Student: The binder covers a mostly hydrophobic patch with charged residues at its edges. The target is a dinitrogenase iron-molybdenum cofactor biosynthesis domain-containing protein from Bacteria, and the binder is a 75-residue minibinder.
Target: MKVAVTVWNNRISPLFDATRTLIILDIQHGVVNERYRVSIDCTSPFSRAANLSEMGINTLICGGVSDFFAKLIEARNIKIIPFVAGRVDEVIDAYLKNALGRKRFRMPGCGDGQSRKDRNRV
Starting binder: NEEESELDLENEEDLEEFAKSMFGVGRDQYRRNGVKDPEKFLRRFVSDVARIMGLSEKLASRVRRLVLRFYRRAQ

The predicted pose of the binder on its target:
């Protein structure tokens, strides 16, 4: 399972649409097997969504993301955990512990860091 | 230096891309939430993002002006 995290100066980038750098986690049975940094192309929305798909990304953890980009990414069966804030290492640790729902990891004044569908299915 | 490979907000193209992205995300939020005063919402949104990123006051002001310019053009 591969999880991508957006990066800005060791924090989650607040804007996916302008992000140039990802950290990719290869996770097996809740353990990070590999961790590496990649650059992504900034030229078009379609190129960016295609790059994520080609890397085999299953989940994207990011800050703010436009509805347009989110739809392109989700069409490729990539789950988005959006509007996340915090230091990359702390966010990764919280993700692995299923603790990203905590308020400290939410961007101020925005929606939650969880899927809207998950909330509707309570 | 690989740490410097991220967006360079001193670069005019990067700054404009950043502001455009921020406007797009902000617009989706004020539309979804039915905000009565979108311009006021955008000013707050820019301020909050700038604080999270640790942007200087000068840089935050430039971003704000660009975001509001995109907003006015979209009217």
């Amino acid at each position: 399972m591969k999880v991508a995290v957006t990066v800005w100066n060791n924090r989650i980038s607040p804007l996916f649409d302008a992000t140039r750098t990802l950290i990719i986690l290869d996770i097996q049975h809740g353990v990070v097997n590999e961790r590496y940094r990649v650059s992504i192309d900034c030229t078009s929305p379609f190129s960016r969504a295609a790059n994520l798909s080609e890397m085999g990304i299953n989940t994207l953890i990011c800050g703010g993301v436009s509805d347009f980009f989110a739809k392109l990414i989700e069409a490729r069966n990539i789950k988005i955990i959006p509007f996340v804030a915090g230091r990359v290492d702390e966010v990764i640790d919280a993700y692995l512990k299923n603790a990203l729902g905590r308020k400290r990891f939410r961007m101020p004044g925005c929606g939650d860091g969880q899927s809207r569908k998950d909330r509707n299915r309570v | 230096n690989e740490e410097e490979s991220e967006l360079d907000l001193e670069n005019e193209e990067d700054l404009e891309e950043f502001a455009k992205s921020m406007f797009g995300v902000g617009r989706d939020q004020y539309r979804r939430n039915g905000v009565k005063d979108p311009e006021k919402f955008l000013r707050r949104f820019v301020s909050d993002v700038a604080r999270i990123m640790g942007l200087s006051e000068k840089l935050a002001s430039r971003v704000r002006r660009l975001v509001l310019r995109f907003y006015r053009r979209a009217q």
What holds the two together?

Tutor: Two binder helices and the loop before them. On the target, W8, P14 and L15 form the greasy centre, and G64, V65, S66 and F83 line one side. The binder's V25 lies across L15 and that side, its M53 covers W8 and P14, and its L9 also rests on W8. At the edge, the binder's R32 forms a salt bridge with the target's D67. Nothing here is measured: the structures are predicted, and each effect comes from comparing a prediction model's interface scores. A variant replaces the parent only if it is predicted to bind better.

Student: Start with E6D+R32Y, one swap in the loop and one in helix 1. Up, down, or flat?

Tutor: Down, by prediction. D6 still touches the target's W8 and adds an H-bond to T21. R32, however, gives up its salt bridge with D67, and Y32 turns to R119 and V122 instead. Losing that charge pairing is a plausible cost. The parent stays.

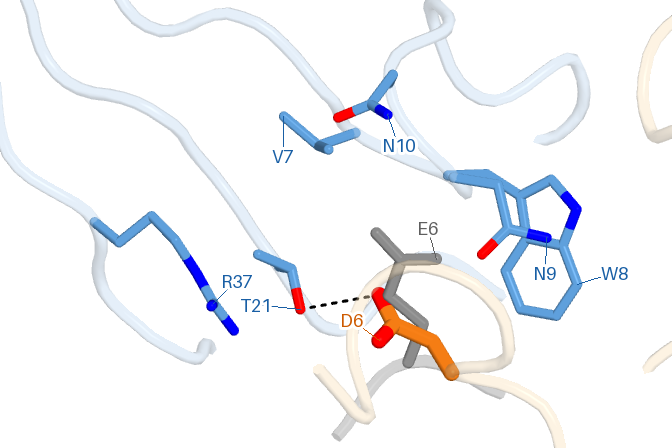
E6D in close-up, old side chain gray, new one orange, and target residues including W8, T21 and R37 blue. Here and below, any dashes link polar atoms that lie close in one sampled model; the text counts only contacts that most of the models share.

Student: Would L9N+F45M be a step backward for this binder?

Tutor: Yes, predicted binding worsens by a wide margin. In the parent, L9 sits on the target's W8 and F45, in helix 2, sits on C110. The variant has no reliably predicted placement, so its new contacts can't be read. Polar N9 probably suits W8's greasy surface less well, but the two swaps can't be separated.

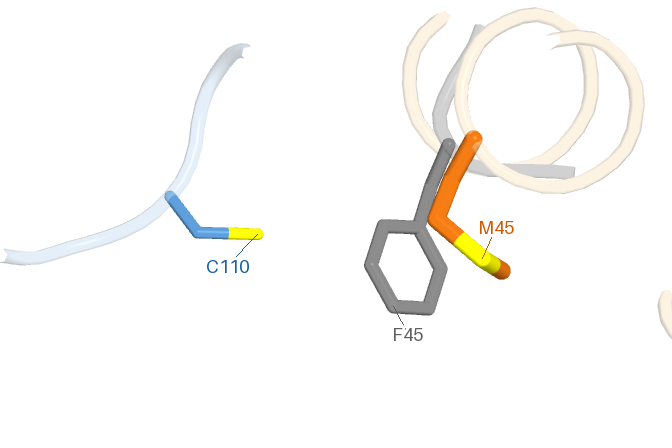
F45M near the target's C110, with the variant laid onto the parent's pose.

Student: I need a binder at least as good as the parent. Does M22L+D28N, both in helix 1, clear that bar?

Tutor: No, it is predicted to fall far short. L22 keeps M22's contact with the target's L15. D28 lies close to D67, a like charge, yet also H-bonds to D67's backbone. N28 removes the repulsion but loses that H-bond, which may matter more. E6 also leaves W8.

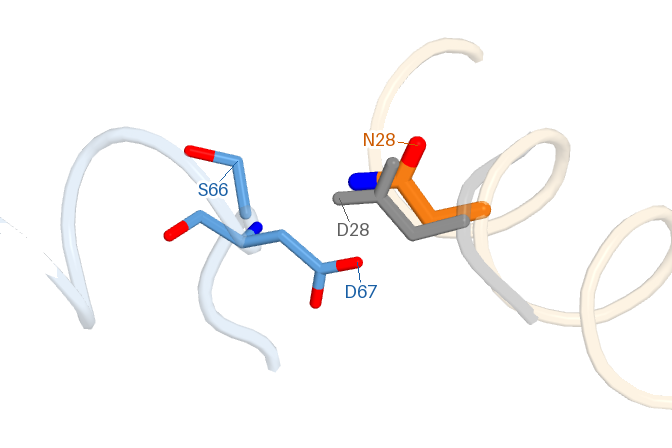
D28N beside the target's S66 and D67.

Student: I'm planning to introduce L7A+M53Q, in the loop and helix 2. What happens to binding?

Tutor: It decreases sharply in the prediction. L7 rests on the target's A18, and the shorter A7 reaches nothing steadily. Q53 keeps P14 and gains an H-bond to the backbone of I12, but loses W8. The binder also shifts, bringing I52 onto A85. A likely reason is lost hydrophobic contact, shared between both swaps.

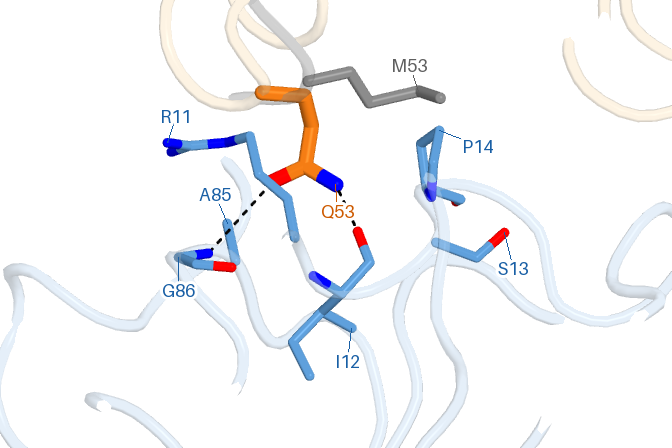
M53Q near the target's I12, P14 and A85, with the old binder laid onto the new pose.

Student: Up, down, or flat for L9F+F45M?

Tutor: Down, and steeply, in the prediction. L9's contact with the target's W8 and F45's with C110 are the ones at stake, and again no dependable placement emerges. F9 is hydrophobic too, so polarity can't be the explanation here. Its extra bulk may not fit, or F45M may be to blame.

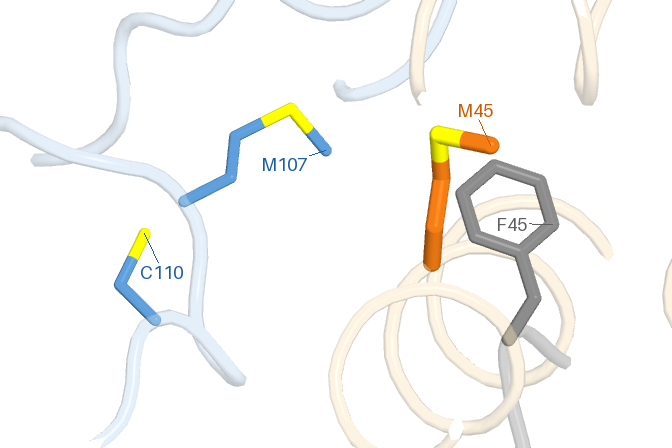
F45M near the target's M107 and C110.

Student: Would L9V+M53E be a step backward?

Tutor: Yes, a large one by prediction. Both parent residues lie on the target's W8, and M53 also covers P14. The variant's placement is too uncertain to say what replaces those contacts. A charged E53 is an awkward match for that hydrophobic surface, though V9 may contribute.

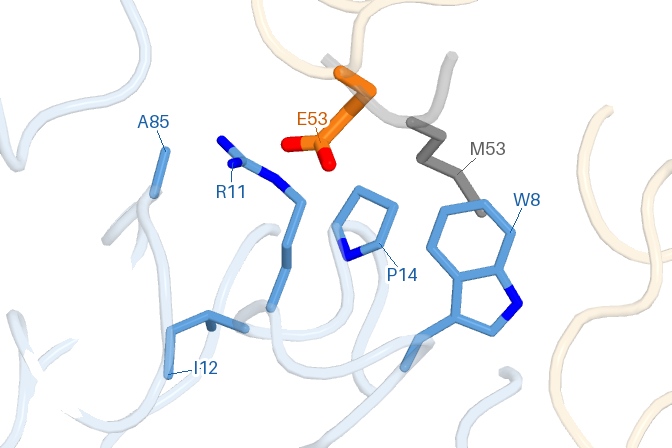
M53E near the target's W8, I12, P14 and A85.

Student: Does L7Y+D14N at least match the parent?

Tutor: Yes, it is predicted to match it, no more. Y7 loses L7's contact with the target's A18, and N14 loses D14's loose approach to R20. The contacts don't show what makes up for this. Since it is no better, the parent stays.

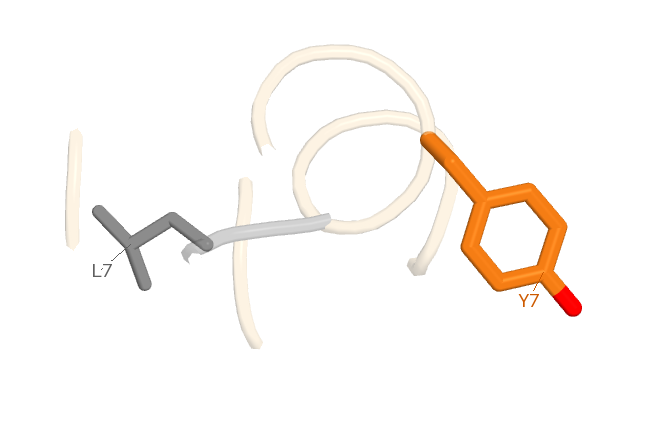
L7Y, with the old binder laid onto the new pose.

Student: What happens to binding if I introduce E17D+F45L, one swap in each helix?

Tutor: It stays put, by prediction. E17 only grazes the target's R20, and the shorter D17 doesn't reach it. L45 brushes M107 and C110 where F45 sat firmly on C110, and E6 leaves W8. The contacts look thinner, so they don't explain the level result. The parent is still the starting design.

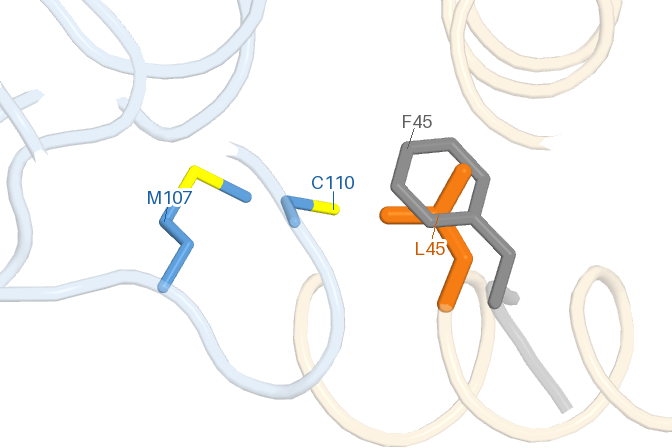
F45L near the target's M107 and C110.

Student: Up, down, or flat for M22V+D28L?

Tutor: Down, by a large predicted margin. The parent's M22 covers the target's L15, and D28 H-bonds to D67's backbone. With no trustworthy placement for the variant, the new contacts are unknown. L28 can't make a side-chain H-bond, a likely loss, but M22V is untested alone.

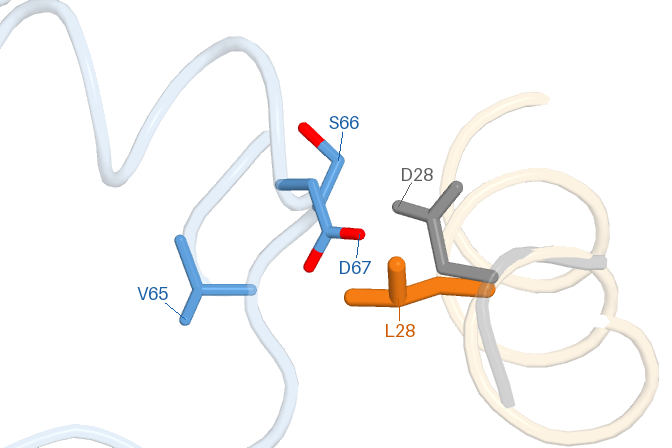
D28L near the target's V65, S66 and D67, with the variant laid onto the parent's pose.

Student: Would E3L+M22A be a step backward?

Tutor: No, a step forward in the prediction. L3 grazes the target's S39 where E3 grazed N9. A22 touches L15 only lightly, but F45 and V49 now settle on L15, and F18 reaches A18. The smaller A22 may leave room for those neighbours, though E3L could share the credit. Both swaps carry forward into the new parent.

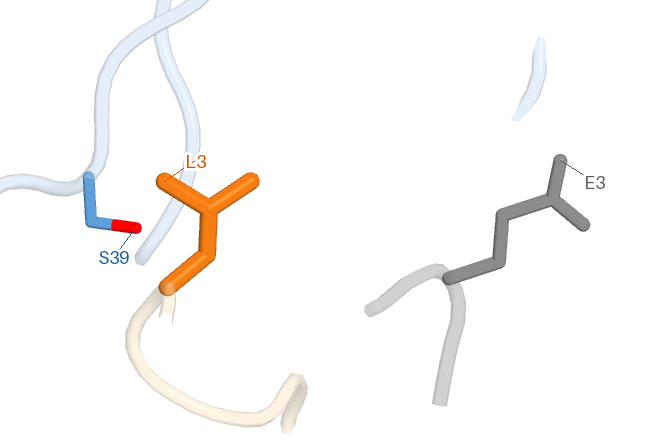
E3L near the target's S39, with the old binder laid onto the new pose.

Student: Does Q29P+F45Y clear the new parent's bar?

Tutor: No, it falls far short in the prediction. In this parent, Q29 touches the target's F83 and H-bonds to the backbone of G111, while F45 covers L15 and C110. The variant's placement is unreliable. Proline tends to disrupt helices, and position 29 is inside helix 1, so that is a reasonable suspect. F45Y can't be cleared.

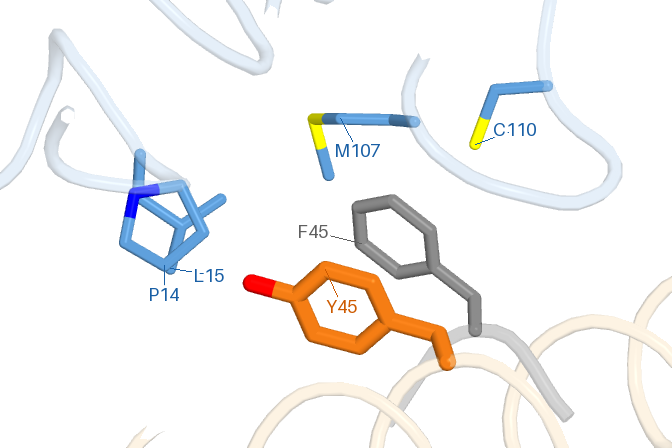
F45Y near the target's P14, L15, M107 and C110, with the variant laid onto the parent's pose.

Student: I'm planning to introduce E17R+F45V. What happens to binding?

Tutor: It decreases in the prediction. E17 had a salt bridge with the target's R20, and R17 puts a like charge there instead. V45 loses L15 and only brushes C110, and V49 leaves L15 too. E6 gains a salt bridge with the target's R37, and N33 reaches Q114, without making up the difference. The charge clash and the smaller side chain are both plausible causes.

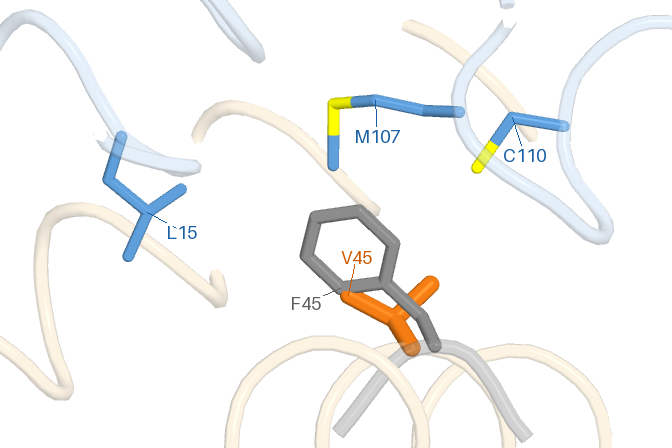
F45V near the target's L15, M107 and C110.

Student: Up, down, or flat for L7M+V49P?

Tutor: Down, sharply, by prediction. M7 keeps the target's A18 and R20, and P49 keeps P14 and L15. Nearby, though, F18 leaves A18 and F45 leaves L15. Proline in the middle of helix 2 may strain the helix, which would fit good local contacts alongside a poor result.

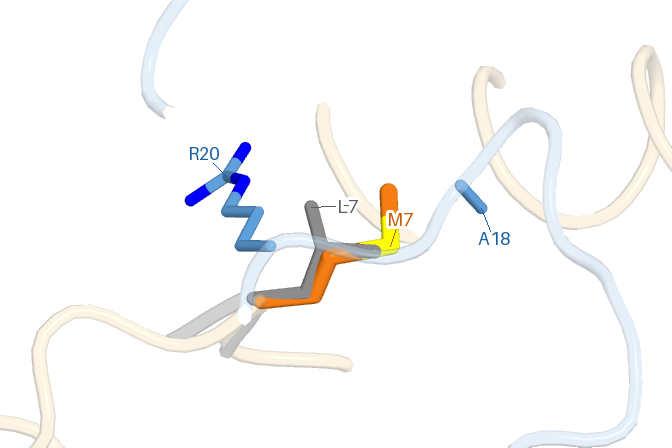
L7M near the target's A18 and R20.

Student: Would N33Q+D48Y, again one swap per helix, be a step backward?

Tutor: No, predicted binding improves. N33 had no steady contact, whereas Q33 H-bonds to the backbone of the target's G109 and G111 and touches C110. D48 met only P108, while Y48 spreads over P14, A85, M107 and P108. The binder shifts, and F45 trades C110 for M107. The larger aromatic ring likely suits this hydrophobic stretch, but the swaps share the credit. Both join E3L and M22A in the parent.

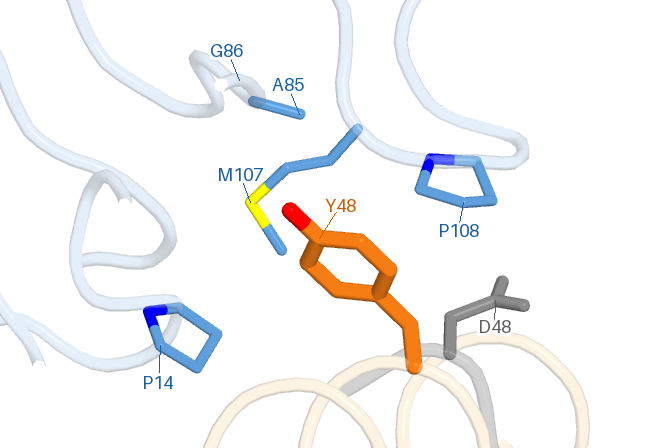
D48Y near the target's P14, A85, M107 and P108.

Student: Does F18I+S21A, both in helix 1, match that parent?

Tutor: Yes, and it is predicted to surpass it. I18 touches the target's L15 and A18 only lightly, where F18 sat firmly on L15. A21 now lies against L15 and D17, which S21 merely grazed. After a shift, D14 forms a salt bridge with R20 and L9 rests on W8, while Q33 and F41 leave C110. Nonpolar A21 may suit L15 better than serine, though neither swap is isolated. Both are kept in the new parent.

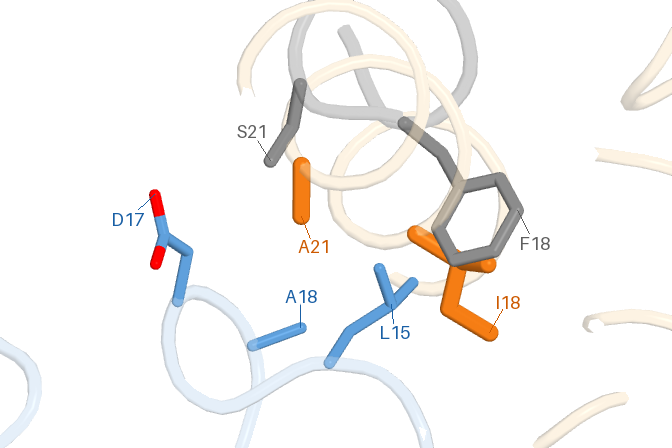
F18I and S21A near the target's L15, D17 and A18.

Student: What happens to binding with E4Q+A22H?

Tutor: It decreases by a large predicted margin. E4 only grazed the target's S39, and Q4 holds nothing steadily. H22 still sits on L15, but the binder shifts: E6 loses its H-bond to T21, and L7 leaves A18 and R20. Bulky H22 may push the helix out of place, although E4Q changes too.

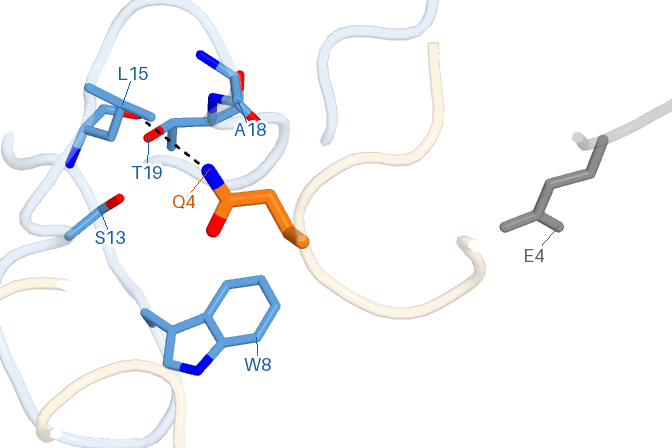
E4Q near the target's W8, S13, L15, A18 and T19, with the old binder laid onto the new pose.

Student: Up, down, or flat for L7Q+E17D?

Tutor: Down, by prediction. L7 touched the target's W8, A18 and R20, and Q7 holds none of them. D17 loses E17's salt bridge with R20, and D14 loses its own. E17D also appeared in a level variant, but E17 had no salt bridge to lose in that parent. Lost charge pairing is therefore a fair inference, with L7Q a possible partner.

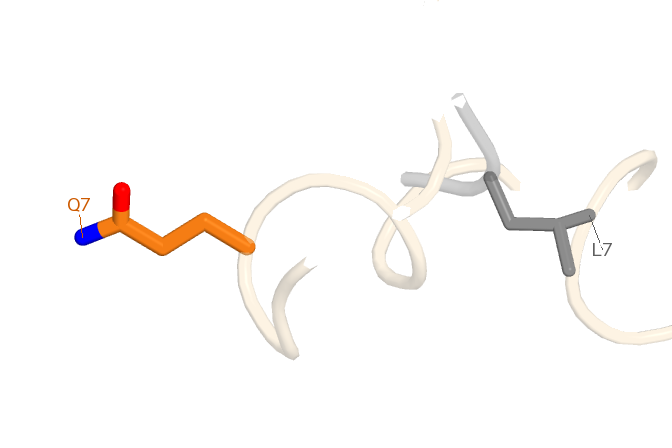
L7Q, with the old binder laid onto the new pose.

Student: Would A21G+V49S be a step backward?

Tutor: Yes, a large one in the prediction. G21 has no side chain to meet the target's L15 and D17, and S49 keeps P14 but loses L15. The binder shifts, and E6 and L7 lose contacts at W8, T21 and A18. Less hydrophobic cover over L15 is the likely common thread.

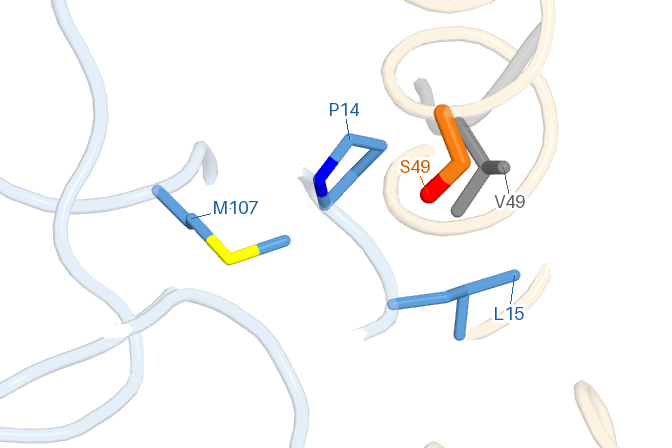
V49S near the target's P14, L15 and M107.

Student: Does E6K+R44E clear the bar?

Tutor: No, it is predicted to fall short. E6 touched the target's W8 and H-bonded to T21, and K6 does neither. L7 also leaves A18. R44 had no steady contact, and E44 has none. The loss of E6's contacts is the visible candidate, but R44E isn't ruled out.

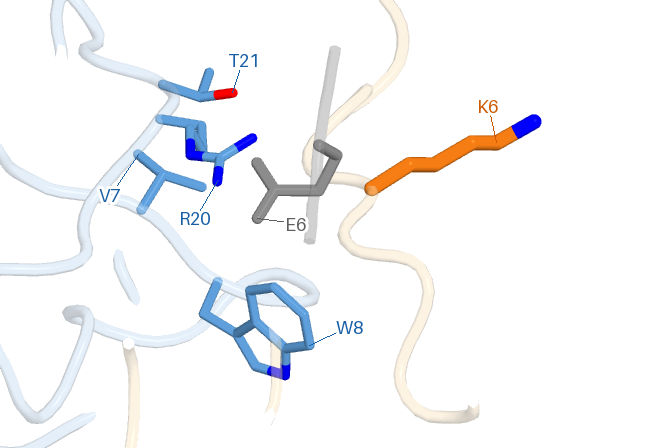
E6K near the target's V7, W8, R20 and T21.

Student: So which design ends up best?

Tutor: The parent carrying E3L, F18I, S21A, M22A, N33Q and D48Y. It is predicted to bind far better than the starting design.
Final binder: NELESELDLENEEDLEEIAKAAFGVGRDQYRRQGVKDPEKFLRRFVSYVARIMGLSEKLASRVRRLVLRFYRRAQ

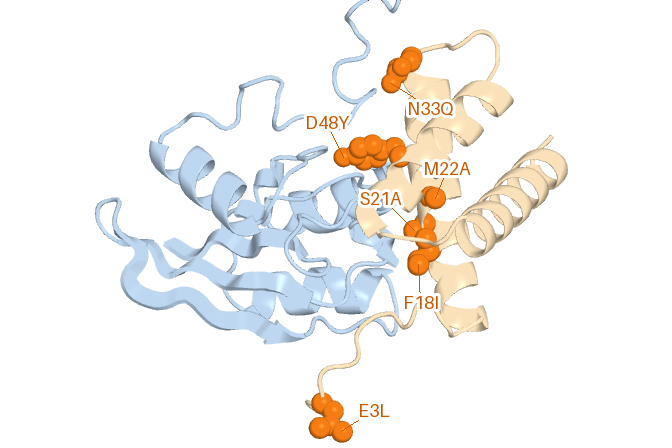
The whole final complex, target pale blue and binder pale orange, with the side chains that differ from the start as orange spheres.

Student: What does this target want from a binder?

Tutor: The predictions favor hydrophobic cover over the target's W8, P14 and L15, from L9, V49 and M53. Every swap tried at those three positions scores worse, though always with a partner. Small alanines at 21 and 22 suit the helix against L15; larger side chains at 22 appear only in weaker designs. Y48 serves P14, M107 and P108, and Q33 H-bonds to G109's backbone.

At the edges, keep R32 for D67's charge and D28 for its backbone, and acids at 14 and 17 for R20. F45 is best left alone: leucine there came out level in one pair, and every other swap came with a loss. L7 is less clear, since L7Y+D14N holds level while its other variants drop.

Avoid proline within the helices, positive charge facing R20, and polar or charged side chains over the greasy centre. Most swaps were tested in pairs, so treat these as leads, not proven rules.